Q: A lone tryptophan sits among phenylalanines on the strands of our target, the cold shock-like protein CspD from Pseudomonadota.
Its sequence is: MPTGTVKWFNNAKGFGFILPEGGGEDLFAHYSSVEMDGYRTLKAGQPVSFDIEQGDKGLHAKHIRVLKTPASADDSESQDNEKAPNLEDHLITES
The starting minibinder, 64 residues long, is: SPPSSSKMAKYIRKMAKSVLDYAKKNNLDDEELGELILIVKKHLSKKEQDIFLAFIQELIEEEQ
How do they meet?

A: The binder's second and third helices lie across target Trp8, Phe15, Phe17 and Phe28, with histidines, lysines and an aspartate nearby. A structure prediction model supplies every structure and effect on binding here, so they are informed guesses, not measurements. Each design mutates the template, meaning the best binder so far, and is compared with it.

Q: Is p.Leu44Met something I'd regret ordering, binding-wise?

A: No, predicted binding improves, and Met44 enters the template. Neither leucine nor methionine at this loop position touches the target steadily, so contacts don't explain the gain.

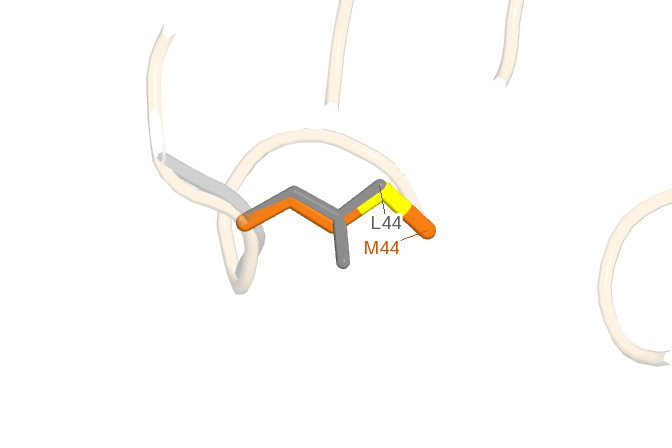
The p.Leu44Met site, with no target residue near enough to draw; close-ups show old side chains gray, new ones orange and target residues blue. In every panel, a dashed line is a polar contact in that particular model; the discussion ignores those that don't recur across predictions.

Q: Would p.Glu35Leu with p.Ile60Phe help or hurt the interaction?

A: Hurt, by prediction, so the template stays. On helix 2, Leu35 adds packing against target Phe28 but cannot make the glutamate's hydrogen bond to target His60. On helix 3, Phe60 keeps target Lys13 and Phe15 and also reaches Trp8 and Asn10. Binder Asp50 loses its salt bridge to target Lys7. The added packing may not repay the polar losses.

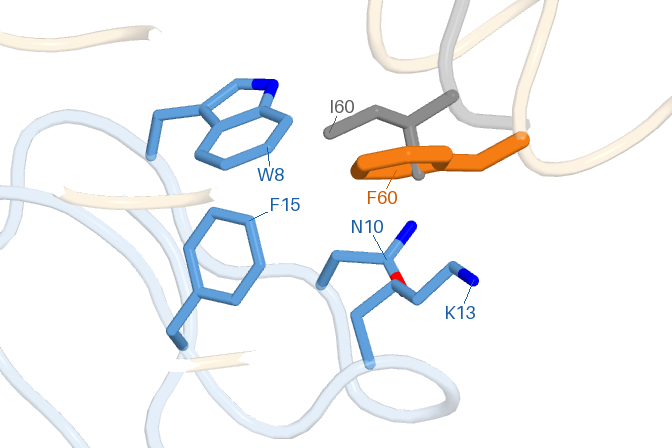
The p.Ile60Phe site with target Trp8, Asn10, Lys13 and Phe15.

Q: How does p.Glu35Leu with p.Asp50Thr fare against the template?

A: It is predicted to fare worse and is dropped. The binder shifts, and Leu35 packs against target Phe28 instead of Lys57 and His60. Neutral Thr50, on helix 3, escapes the aspartate's like-charge pairing with target Asp26 but gives up the Lys7 salt bridge. Either mutation could be responsible.

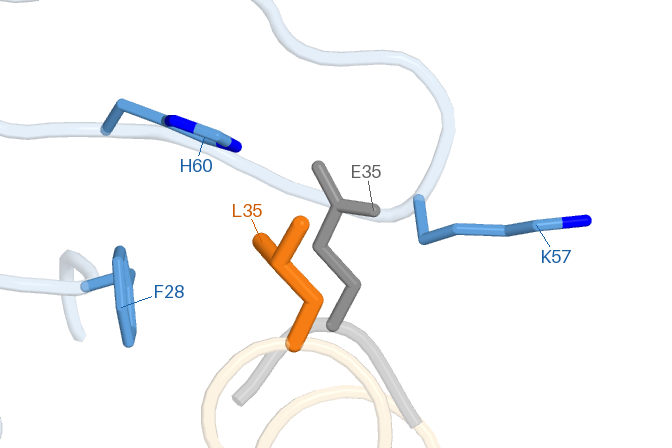
The p.Glu35Leu site with target Phe28, Lys57 and His60.

Q: Does p.Glu35Leu with p.Gln57Glu improve or worsen binding?

A: It worsens computed binding, so neither is kept. Glu57, on helix 3, rests against target Trp8 as the glutamine does. Leu35 touches target Phe28, Lys57 and His60, again without the hydrogen bond, a plausible but unisolated cost.

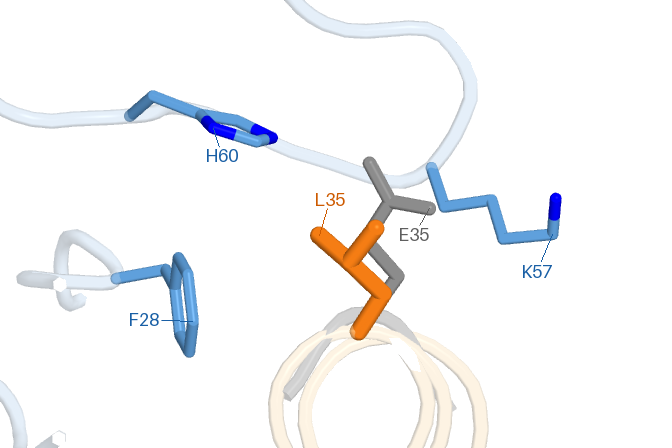
The p.Glu35Leu site beside target Phe28, Lys57 and His60.

Q: Would I regret ordering p.Ala9Leu with p.Glu31Ile?

A: No, modelled binding improves, and both join the template. On helix 1, Ala9 only grazes target Leu91, and Leu9 has no lasting contact. On helix 2, Ile31 packs against target Phe28 and His30, as the glutamate does. A hydrocarbon side chain may suit those rings better than a carboxylate, though the credit can't be divided between the mutations.

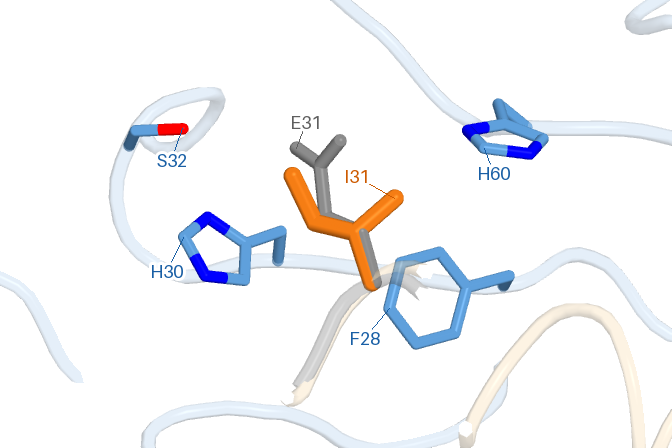
The p.Glu31Ile site with target Phe28, His30, Ser32 and His60.

Q: Would p.Glu35Leu alone help or hurt?

A: It is predicted to hurt badly, so Glu35 stays. The leucine lies against target Lys57, Gly58 and His60 without packing on Phe28. It seems to surrender the His60 hydrogen bond with little in return on this template.

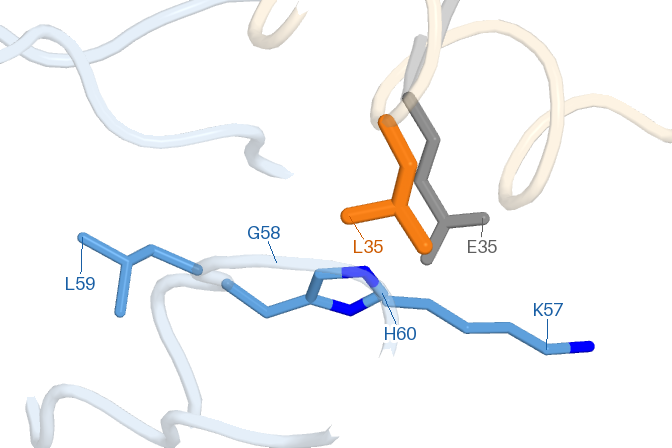
The p.Glu35Leu site with target Lys57, Gly58, Leu59 and His60.

Q: How does p.Ile60Phe fare on its own?

A: Worse in the model, so Ile60 remains. The ring again adds target Trp8 and Asn10 to the isoleucine's partners, and binder Glu63 gains a salt bridge to target Lys13. However, binder Asp30 loses its own bridge to that lysine, and binder Gln64 its hydrogen bond to Asn10. The extra bulk may unsettle neighbouring contacts.

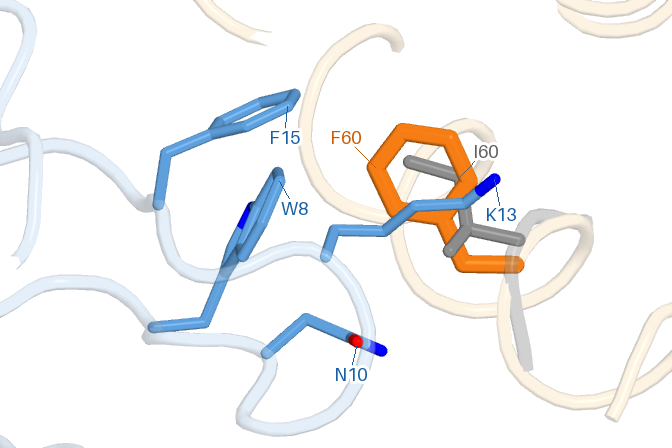
The p.Ile60Phe site beside target Trp8, Asn10, Lys13 and Phe15.

Q: Can you tell me whether p.Leu33Gln with p.Gly34Ala improves or worsens binding?

A: It worsens predicted binding sharply and is set aside. Both lie on helix 2. Gln33 keeps the leucine's contact with target Phe15 and adds a hydrogen bond to Lys13. Ala34 presses on target Phe28, which the glycine only brushes. Meanwhile binder Asp30 loses its salt bridge to Lys13, and binder Glu35 its hydrogen bond to His60. Perhaps the methyl props the helix away, or the amide suits Phe15 poorly.

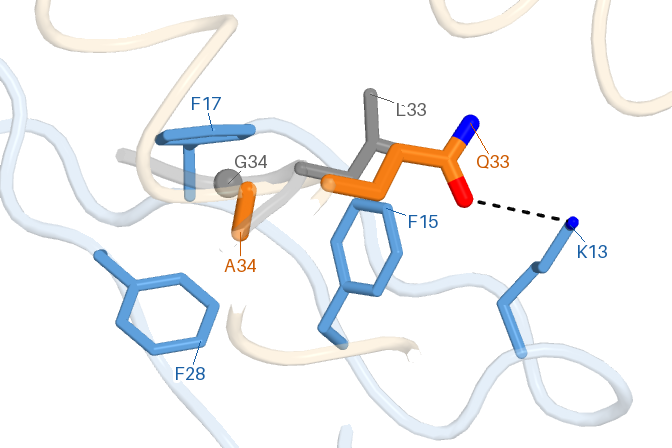
The p.Leu33Gln and p.Gly34Ala sites with target Lys13, Phe15, Phe17 and Phe28.

Q: Is p.Lys46Leu with p.Leu53Glu an order I'd regret?

A: Probably; expected binding gets much worse, and the template stands. Position 46, on helix 3, has little target contact either way. Leu53 packs against target Phe17 and Asp26 and makes a backbone hydrogen bond to Trp8. Glu53 touches Trp8 and forms a salt bridge with target Lys7, but loses those earlier interactions and brings negative charge near Asp26. That makes it the likelier culprit.

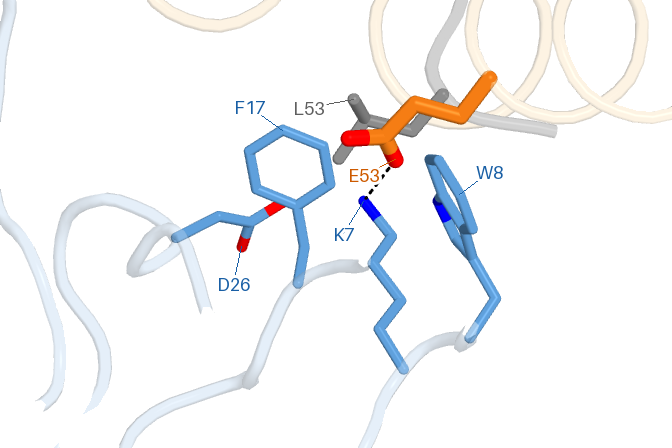
The p.Leu53Glu site with target Lys7, Trp8, Phe17 and Asp26.

Q: Would p.Asp50Glu with p.Gln64Asn help or hurt?

A: Hurt, according to the model, so both are discarded. The longer Glu50 keeps both the salt bridge to target Lys7 and the like charge near Asp26. At the binder's tip, the shorter Asn64 still hydrogen bonds to target Asn10 but no longer packs against Ala12, which may contribute.

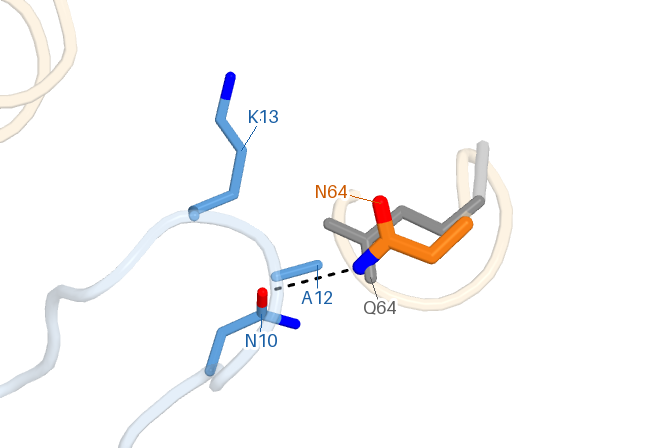
The p.Gln64Asn site with target Asn10, Ala12 and Lys13.

Q: How does p.Ile31Met with p.Gln64Arg compare with the template?

A: It is predicted to fare far worse and isn't kept. Met31 retains target Phe28 and His30, though it is more flexible than isoleucine. Arg64 hardly reaches target Ala12 and loses the hydrogen bond to Asn10, which binder Glu61 picks up. These small changes don't clearly explain so large a drop.

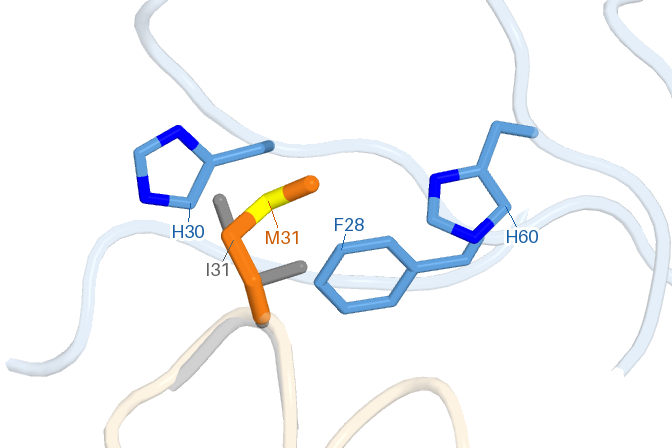
The p.Ile31Met site with target Phe28, His30 and His60.

Q: Does p.Glu35Leu with p.Ile37Met improve or worsen binding?

A: It improves predicted binding, and both enter the template. Met37, on helix 2, keeps the isoleucine's contacts with target Phe15 and Phe17 and extends to Trp8. Leu35 lacks the His60 hydrogen bond but packs against target Phe28, Lys57 and His60. Binder Lys41 gains packing on Phe17, while binder Asp50 loses its salt bridge to Lys7.

Since p.Glu35Leu alone does badly on this same template, Met37 makes the difference, plausibly because its long, flexible chain spans the aromatic rings. Whether it needs Leu35 is untested.

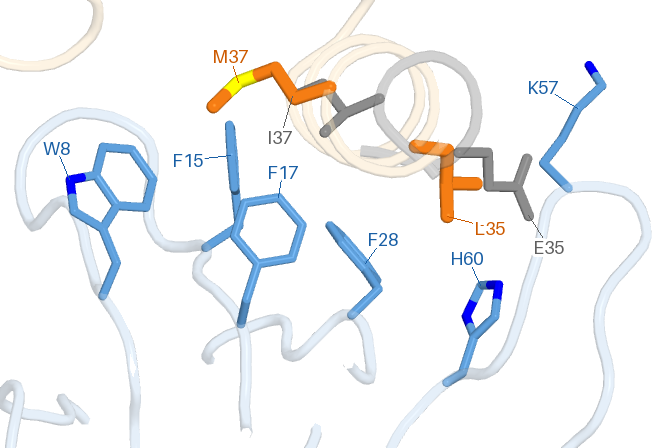
The p.Glu35Leu and p.Ile37Met sites with target Trp8, Phe15, Phe17, Phe28, Lys57 and His60.

Q: Would I regret ordering p.Gln57Glu with p.Ile60Phe?

A: Probably; computed binding gets worse, and neither carries forward. Glu57 hydrogen bonds to target Trp8 as well as the glutamine's partner, Asn10. Phe60 touches target Asn10 and Lys13, just as isoleucine now does. But binder Leu53 loses its backbone hydrogen bond to Trp8, and binder Ile56 its packing there, suggesting that helix 3 sits less snugly.

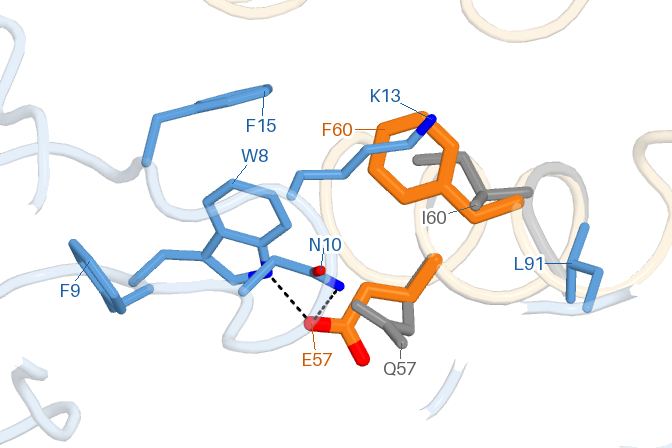
The p.Gln57Glu and p.Ile60Phe sites with target Trp8, Phe9, Asn10, Lys13 and Phe15.

Q: Would p.Leu35Lys with p.Ile39Gly help or hurt?

A: Hurt, in the prediction, so the template holds. Lys35 loses target Phe28 and His60, keeping only Lys57, a like charge. Gly39 removes the side chain packed against that target lysine and may loosen helix 2. The binder shifts, and its Met37 leaves target Trp8. Either mutation could drive this.

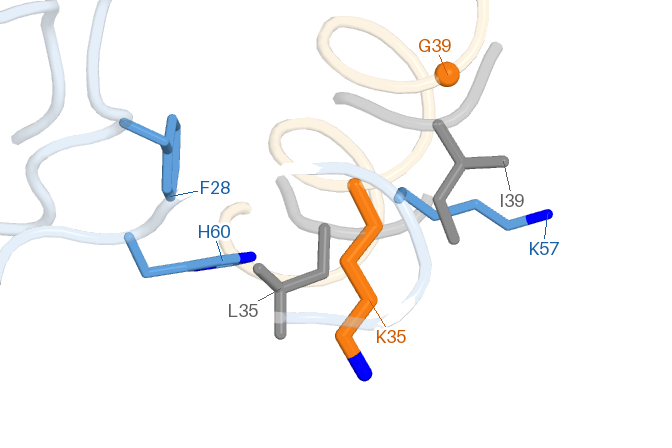
The p.Leu35Lys and p.Ile39Gly sites with target Phe28, Lys57 and His60.

Q: How does p.Ser6Lys with p.Arg13Glu fare?

A: About equally, by prediction, and the template is unchanged. Both positions lie on helix 1 with no steady target contact before or after, which probably explains why the charge changes matter little.

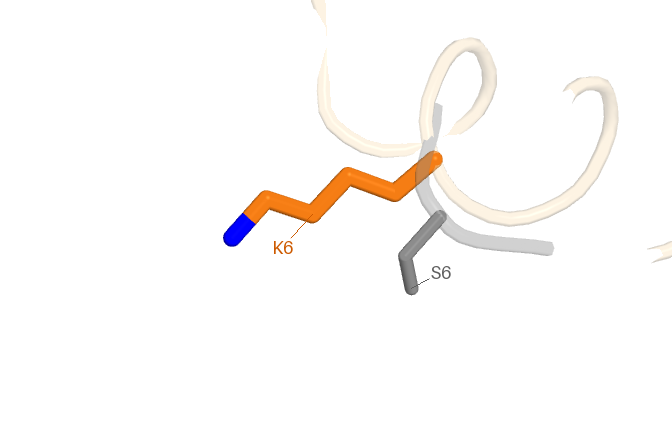
The p.Ser6Lys site, with no target residue close enough to draw.

Q: Can you tell me whether p.Leu38Trp with p.Gln57Lys improves or worsens binding?

A: It worsens predicted binding greatly and is dropped. In the template, Leu38 on helix 2 nestles against target Phe17, Asp26 and Gly58, while Gln57 hydrogen bonds to target Asn10. The variant has no reliable placement on the target, so its contacts can't be read. Tryptophan may be too large for the leucine's space, but the lysine could also contribute.

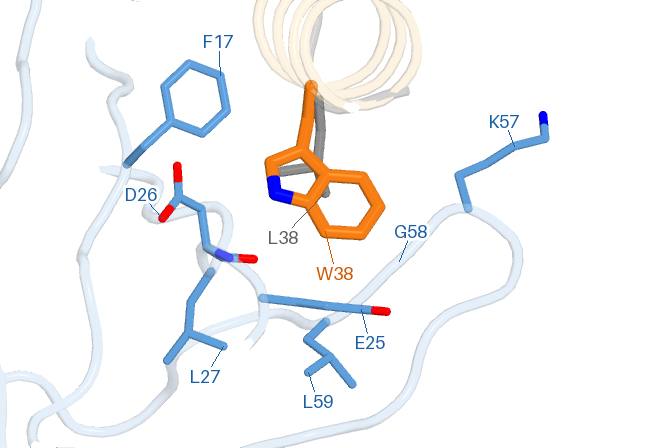
The p.Leu38Trp variant laid onto the template's pose, with target residues including Phe17, Asp26, Lys57 and Gly58.

Q: Is p.Leu53Phe something I'd regret ordering?

A: Probably; modelled binding gets much worse, so Leu53 stays. Phenylalanine touches the same target residues, Lys7, Trp8 and Phe17, but the backbone hydrogen bond to Trp8 disappears. Glu53 lacks that bond too, suggesting that leucine's size and shape let the backbone approach closely.

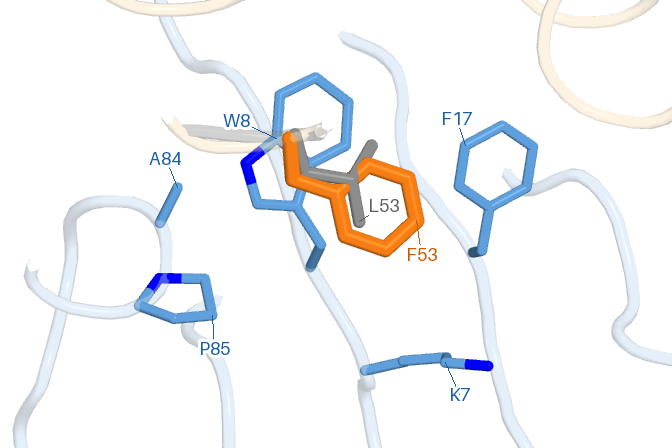
The p.Leu53Phe site with target residues including Lys7, Trp8 and Phe17.

Q: Which design is best overall?

A: The one carrying p.Ala9Leu, p.Glu31Ile, p.Glu35Leu, p.Ile37Met and p.Leu44Met. It is predicted to bind far better than the starting binder, with a confidently modelled interface.
Its sequence is: SPPSSSKMLKYIRKMAKSVLDYAKKNNLDDIELGLLMLIVKKHMSKKEQDIFLAFIQELIEEEQ

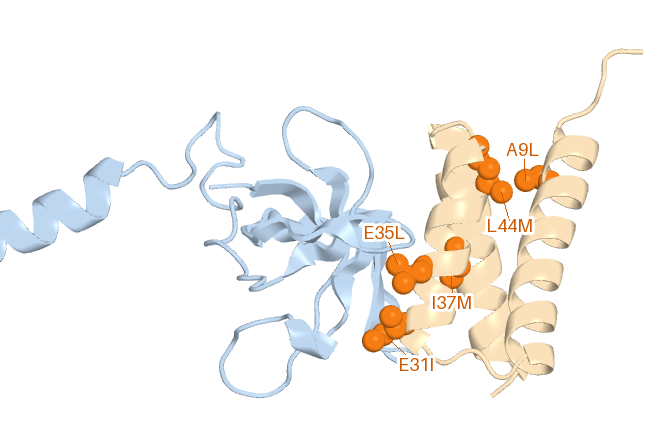
The final complex, with the target pale blue, the binder pale orange and side chains that differ from the start as orange spheres.

Q: What does this target want from a binder?

A: The predictions favor aliphatic side chains over its exposed aromatic rings. On binder helix 2, Met37 spans target Trp8, Phe15 and Phe17, Ile31 covers Phe28 and His30, Leu33 meets Phe15, and Leu38 meets Phe17. Binder position 35 depends on context: with Ile37, glutamate and its bond to target His60 are favored, while leucine comes out ahead only alongside Met37.

On helix 3, they favor Leu53 with its backbone hydrogen bond to target Trp8, Ile56 against that ring, and the modestly sized Ile60. Polar partners line the edge: binder Lys41 pairs with target Asp26, Gln49 with Lys7, and Gln57 with Asn10.

They disfavor phenylalanine at binder position 53 or 60. Less certainly, because these come paired with other mutations, they disfavor tryptophan at 38, polar residues at 33 or 53, added bulk at 34, and glycine at 39. Extra contact appears to be of little use when it costs the hydrogen bonds and packing around target Trp8.